The binder covers a surface made of a helical stretch near the target's C-terminus and a loop from much earlier in the chain. The target is a bacterial cytochrome c domain-containing protein, and the binder is a nanobody, numbered sequentially rather than by an antibody scheme. All structures and binding effects here are computed, with a model scoring each interface, and none is measured.

Target sequence: MKKTAIAVIALTLFAAAGTSLRAGEAAKSAAELEKEKAMKEPFANDLGPDKLDVSAYPKEAQEGYKALQAKCTVCHTASRPLNSQFVEADGKDAGARDANAAKMMKEDADYAKSKFVWQLEGGIWQRYVKRMMNKPGCTVTKDDGKKIWTFLAHDSRARKTGANKASWKAHREKLLADFKAKFPKRYEELYAEKH

Starting nanobody: QVQLQESGGGLVQAGGSLRLSCAASGNINSNYFMGWYRQAPGKEREFVAGIISDFTVYADSVKGRFTISRDNAKNTVYLQMNSLKPEDTAVYYCAAFNFTTLNEYWGQGTQVTVSS

Here is the predicted structure of the unmutated complex.
Amino acid sequence: MKKTAIAVIALTLFAAAGTSLRAGEAAKSAAELEKEKAMKEPFANDLGPDKLDVSAYPKEAQEGYKALQAKCTVCHTASRPLNSQFVEADGKDAGARDANAAKMMKEDADYAKSKFVWQLEGGIWQRYVKRMMNKPGCTVTKDDGKKIWTFLAHDSRARKTGANKASWKAHREKLLADFKAKFPKRYEELYAEKH
Amino acid sequence: QVQLQESGGGLVQAGGSLRLSCAASGNINSNYFMGWYRQAPGKEREFVAGIISDFTVYADSVKGRFTISRDNAKNTVYLQMNSLKPEDTAVYYCAAFNFTTLNEYWGQGTQVTVSS
């Protein structure tokens, strides 16, 4: 007679209850999960402003800024790209941009030795935009991606070099100092002087 | 609109000191970098020292000799220049840069002359 059947029923009920609790966690969208992951590993950039006045920029760069604000902030804050050390040199193609980056660093040693203030490369924003477009839940089209790249590349030269070199250096160094105070272990991982 | 007025320039012997002042009129907020620049005859304008909030930065050529400071109550930025050298001779300009709007403002300059 049936004492074994009662024990099996009780064990089945426990397994069903445990399984139903896990289903609630799987309801988050891919974009929400990616944003949570990105924000668990902060950067000094995240402590900076999340908006700019781009009214003086070329039209395509202004369109790229709007696309960045509308579509890229689903995955992380706008502060992350807007306050980055990335500078993309100007040039007609990738080779010219790489050559111009090398020339700038040769003519001004600050760009070469202050890599956490300036990371100057010919394709750094292009690669960033491609990586962002490949993230789960990203809705950035190829056309939007080109406009976002145009904005980020232009903005990086406009705000970080030339007449704004000193003000940008002060801004980045302040962000790094504030970040060290707030996240000392994370600062050591990302920014401790290694080169 | 921001207007900047420098003062405190003059003639001083090498090893001496001067204090420059930059009085700002208008709304200066935490988005402004306030800086000192200088231009010697026949040379390009170069950065000297700057301040954003309470964070200061210096050109290598002036570190340890020059000190930038701010008095928010007077809306004024100062450059204390010690151990002056003849190569510090230049017109000194105060500048304000808003790093989120790219607005920039310049004073008219004050002459500093350091004799040997």

At the outset, the nanobody's Phe33 in CDR1, framework Phe47 and CDR2 lie along the target helix from Ala166 to Ala177. CDR3 touches that helix too and reaches the loop, where its Thr100 forms a backbone hydrogen bond with target Asp53. Each candidate is compared with the parent sequence, the best design up to that point.

The first candidate carries Ile52→Leu and Phe55→Ile in CDR2. Ile52 rests on target Ala170 and Lys174, and Phe55 on Glu173, Lys174 and Ala177. The pair is expected to enhance affinity greatly and becomes the parent sequence. Leu52 adds target His171 to its contacts, while Ile55 trades Ala177 for Ala170. In CDR3, Leu102 gains the target's Leu52 and Thr101 loses Asp53. The new aliphatic side chains probably fit more closely around the small Ala170, though neither can be credited alone.

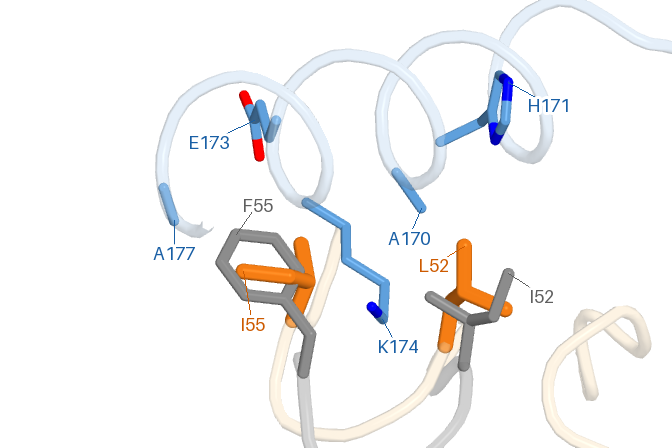
Ile52→Leu and Phe55→Ile beside target Ala170, His171, Glu173, Lys174 and Ala177, with old side chains gray, new ones orange and target residues blue. Each close-up shows one of several predicted models, with close polar atoms joined by dashes; the text follows the consensus of the predictions, so the two can differ.

Next come Phe33→Trp, Ser53→Glu and Val57→Leu. Phe33 covers target Ala166, Ser167 and Ala170, Ser53 touches Lys174, and Val57 meets Lys169 and Ala170. This candidate is inferior by the score and is set aside. Trp33 keeps the same partners, Glu53 forms a salt bridge with Lys174, and Leu57 adds Ala166, while Leu102 loses the target's Leu52. These contacts do not readily explain the decline, but an added salt bridge evidently guarantees nothing.

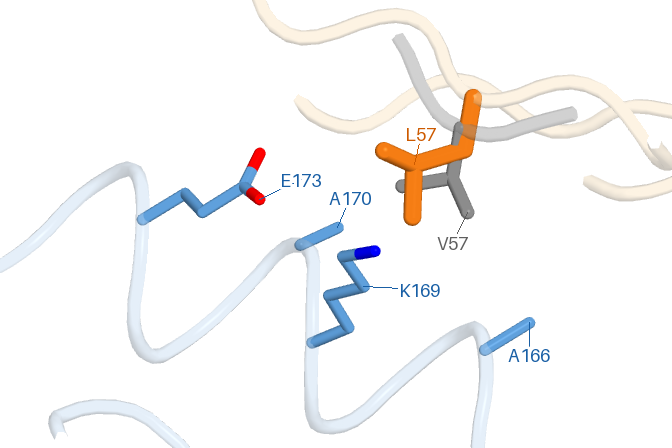
Val57→Leu beside target Ala166, Lys169, Ala170 and Glu173.

Phe97→Tyr adds a hydroxyl to a CDR3 ring that has no steady target contact in the current parent. The mutation is expected to enhance affinity and is carried forward. Tyr97 lies against target Asn164 and Ser167, so its longer, polar-tipped side chain plausibly suits these polar neighbors.

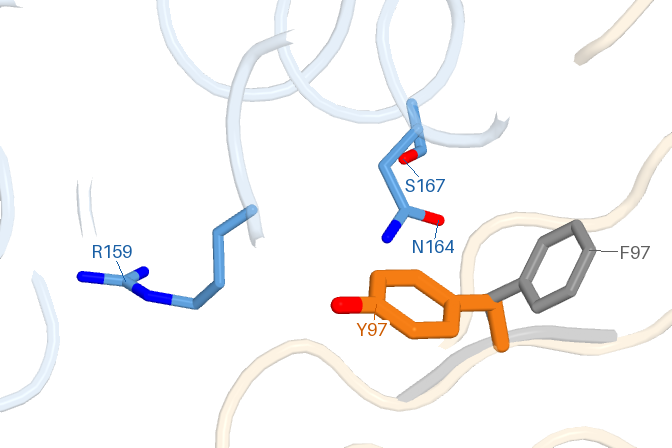
Phe97→Tyr near target Arg159, Asn164 and Ser167.

Met34→Val shortens a CDR1 residue that makes no lasting contact with the target. Predicted affinity is essentially unchanged, and the parent stays. Val34 also stays clear of the target, which probably explains the indifference.

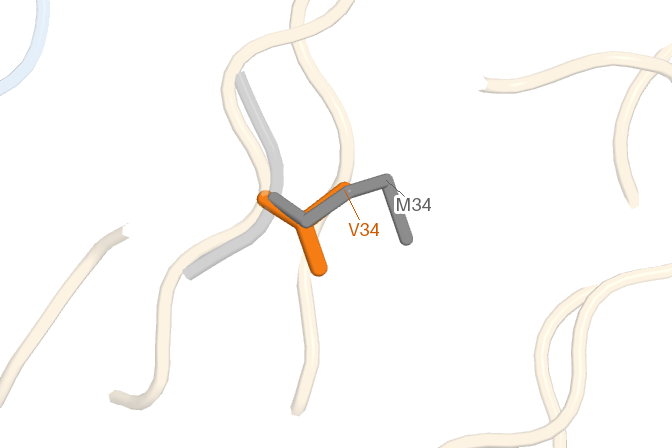
Met34→Val, with no target residue close enough to draw.

In CDR2, Asp54→Glu lengthens an acidic side chain that likewise has no regular partner on the target. The candidate is level with the parent by the score and is not adopted. Glu54 keeps the charge and finds no steady contact either.

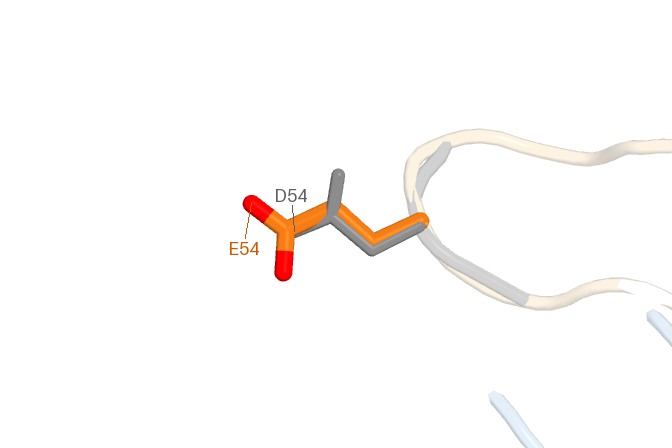
Asp54→Glu, with no target residue near enough to show.

Leu52→Asp and Ile55→Met alter the two CDR2 residues that share target Ala170 and Lys174, with Leu52 also touching His171 and Ile55 touching Glu173. A large reduction in affinity is expected, and the pair is dropped. The model cannot place this nanobody reliably, so no new contacts can be read. Burying a carboxylate against alanine is a likely cost, although the methionine may contribute.

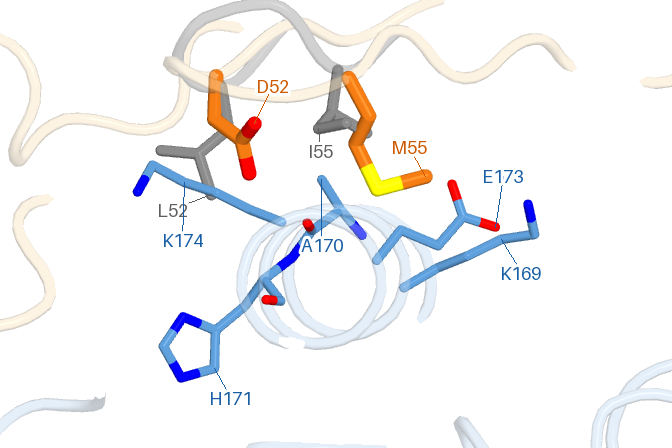
Leu52→Asp and Ile55→Met laid onto the parent's pose, near target Lys169, Ala170, His171, Glu173 and Lys174.

Another candidate replaces two aromatic rings through Phe33→Asn and Phe99→Leu. Phe33 sits over target Ala166, Ser167 and Ala170, and Phe99 in CDR3 over Ser167 and His171. By the score, the result is far inferior, so the parent stands. The nanobody docks differently, with Asn33 at target Asn164 and Leu99 against Ala56 and Tyr57, hydrogen-bonding through its backbone to His154. Lost cover on the helix may explain the move, but the two mutations cannot be separated here.

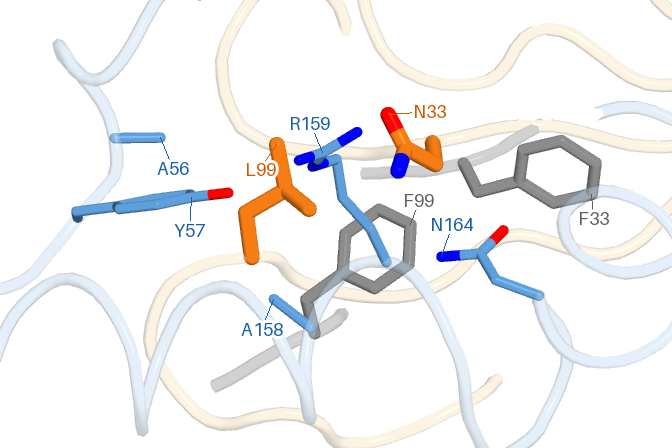
Phe33→Asn and Phe99→Leu, with the old binder laid onto the new pose, near target Ala56, Tyr57, Ala158, Arg159 and Asn164.

Met34→Val, Asp54→Glu and Phe99→Leu now appear together. Of the old residues, only Phe99 touches the target steadily, at Ser167 and His171. This combination is superior by the score, and all three mutations enter the parent sequence. Leu99 keeps only His171, Val34 still has no partner, and Glu54 sits near the like-charged target Asp178. Leu102 loses the target's Leu52. Since the first two mutations were neutral singly, Leu99 is the likeliest contributor, but it is not isolated and the contacts show no obvious gain.

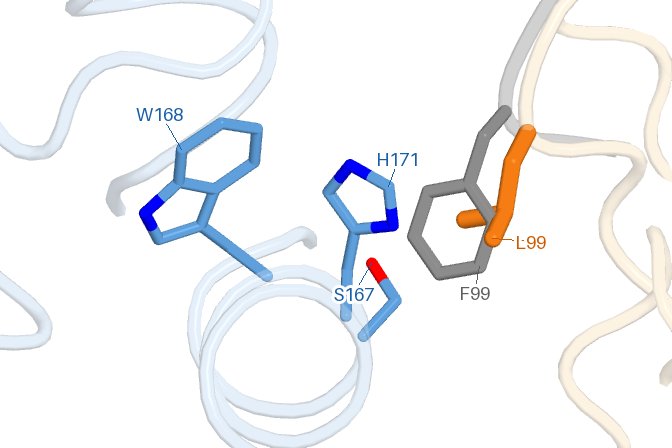
Phe99→Leu beside target Ser167, Trp168 and His171.

Phe33→Val and Leu52→Lys change two residues that meet at target Ala170, the first also covering Ala166 and Ser167, the second His171 and Lys174. Together they are expected to reduce affinity sharply and are discarded. No dependable binding arrangement emerges. Valine probably covers too little of the helix, and lysine would bring a positive charge to a hydrophobic contact beside Lys174. Either could be responsible.

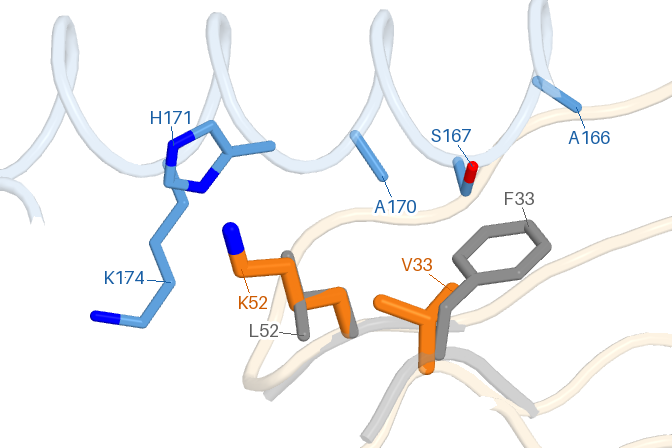
Phe33→Val and Leu52→Lys laid onto the parent's pose, near target Ala166, Ser167, Ala170, His171 and Lys174.

The following candidate combines Ser53→Thr, Tyr97→Glu and Leu99→Phe. In the parent, Ser53 touches target Lys174, Tyr97 touches Asn164 and Ser167, and Leu99 touches His171. The trio proves far inferior by the score and is not kept. Thr53 retains Lys174, Glu97 hydrogen-bonds to Ser167, and Phe99 returns to Ser167 and His171. The nanobody's Val57 loses a contact with Ala166. Because Phe99 served in earlier parents and threonine resembles serine, suspicion falls mainly on the lost ring at position 97.

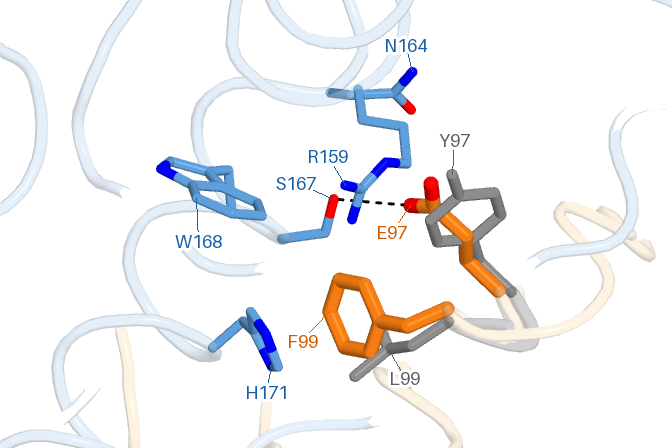
Tyr97→Glu and Leu99→Phe near target Arg159, Asn164, Ser167, Trp168 and His171.

Tyr97→Glu on its own replaces the ring lying against target Asn164 and Ser167. It is expected to reduce affinity greatly, and the parent keeps its tyrosine. The nanobody shifts to another pose, where Glu97 contacts target Lys92 and hydrogen-bonds to its backbone. This mutation alone is thus enough for a large predicted loss, suggesting that polarity at position 97 helps only when an aromatic ring comes with it.

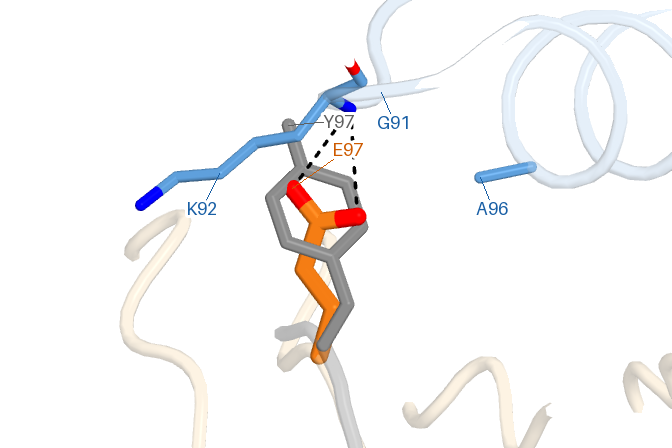
Tyr97→Glu, with the old binder laid onto the new pose, near target Gly91, Lys92 and Ala96.

Phe33→Leu, Ser53→Gln and Thr100→Asn touch all three CDRs. Phe33 covers target Ala166, Ser167 and Ala170, Ser53 meets Lys174, and Thr100 rests on Pro49 while pairing its backbone with Asp53. The score rates this candidate far inferior, and it is rejected. Its placement is too uncertain to assign contacts. Leucine may be a poor substitute for the flat ring despite being hydrophobic, but the other two mutations could also be at fault.

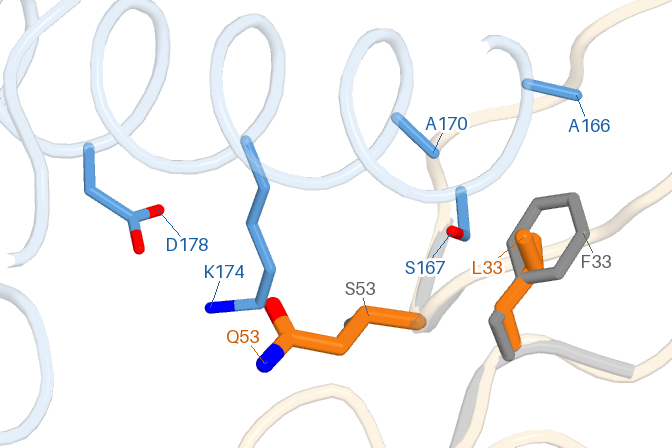
Phe33→Leu and Ser53→Gln laid onto the parent's pose, near target Ala166, Ser167, Ala170, Lys174 and Asp178.

Ile55→Ala trims the CDR2 side chain that spans target Ala170, Glu173 and Lys174. Expected affinity falls steeply, so isoleucine stays. The model no longer settles on a trustworthy complex. A lone methyl group probably cannot reach Ala170 and the hydrocarbon stems of the two charged residues.

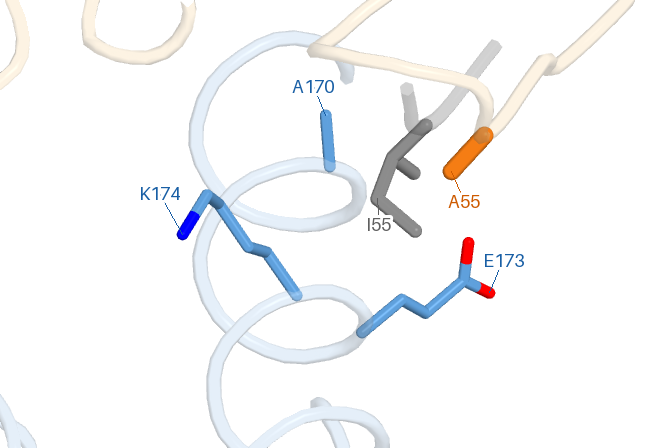
Ile55→Ala beside target Ala170, Glu173 and Lys174.

Leu102→Val removes one carbon from the CDR3 residue that lies against target Tyr57 and Arg159. This candidate is far inferior by the score and is passed over. Val102 loses both partners and only grazes target Asp53, while the nanobody's Val57 loses Ala166. Valine is apparently too short to reach the tyrosine ring and the arginine side chain.

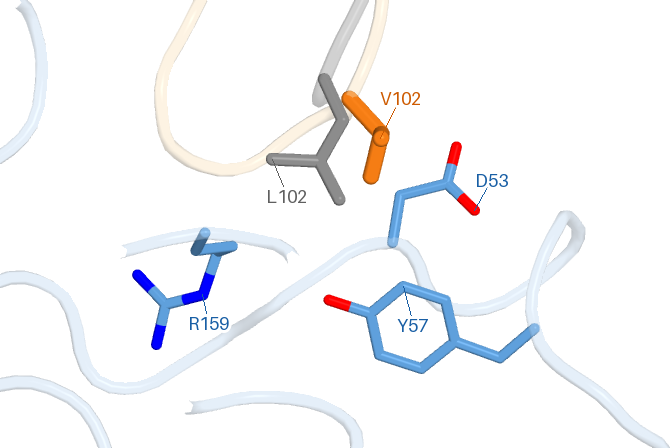
Leu102→Val near target Asp53, Tyr57 and Arg159.

Phe33→Thr puts a small polar residue in place of the ring over target Ala166, Ser167 and Ala170. The mutation is expected to reduce affinity severely and is not retained. The nanobody adopts a different pose, with Thr33 against target Asn164. This single change supports the inference that a broad ring at position 33 helps seat the nanobody on the helix.

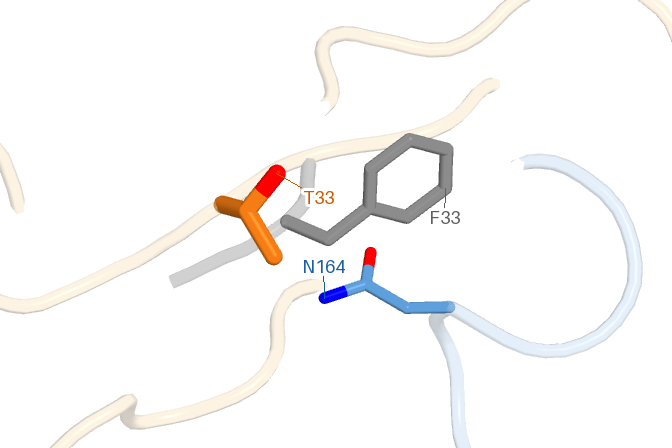
Phe33→Thr, with the old binder laid onto the new pose, beside target Asn164.

The best design overall is the eighth candidate, carrying Met34→Val, Ile52→Leu, Asp54→Glu, Phe55→Ile, Phe97→Tyr and Phe99→Leu. It is far superior to the starting nanobody by the score, and its interface is predicted with confidence.

Final nanobody: QVQLQESGGGLVQAGGSLRLSCAASGNINSNYFVGWYRQAPGKEREFVAGILSEITVYADSVKGRFTISRDNAKNTVYLQMNSLKPEDTAVYYCAAYNLTTLNEYWGQGTQVTVSS

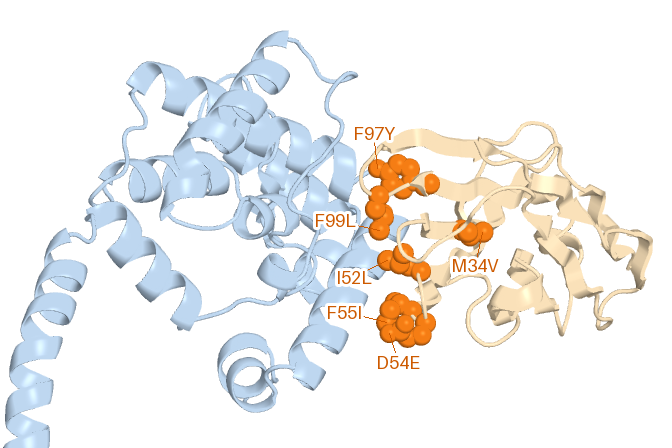
The final complex, with the target pale blue, the binder pale orange and side chains that differ from the start as orange spheres.

The predictions favor a binder that covers the target helix around Ala166 and Ala170 with hydrophobic side chains. Phe33, Leu52 and Ile55 form the center of that cover, with Phe47 and Val57 alongside. In CDR3, they favor tyrosine at 97 against target Asn164 and Ser167 and, less certainly, leucine at 99 against His171. Leu102 supplies the length to reach target Tyr57 and Arg159, while Thr100 maintains the backbone hydrogen bond to Asp53. Binder positions 34 and 54 tolerate the conservative changes tried.

The predictions disfavor giving up the ring at binder position 33 or 97 and shortening the side chain at 55 or 102. Charge at 52 also looks unfavorable, though it appears only alongside other mutations. Even with its many charged residues, this surface seems to reward well-fitted nonpolar contact more than added charge.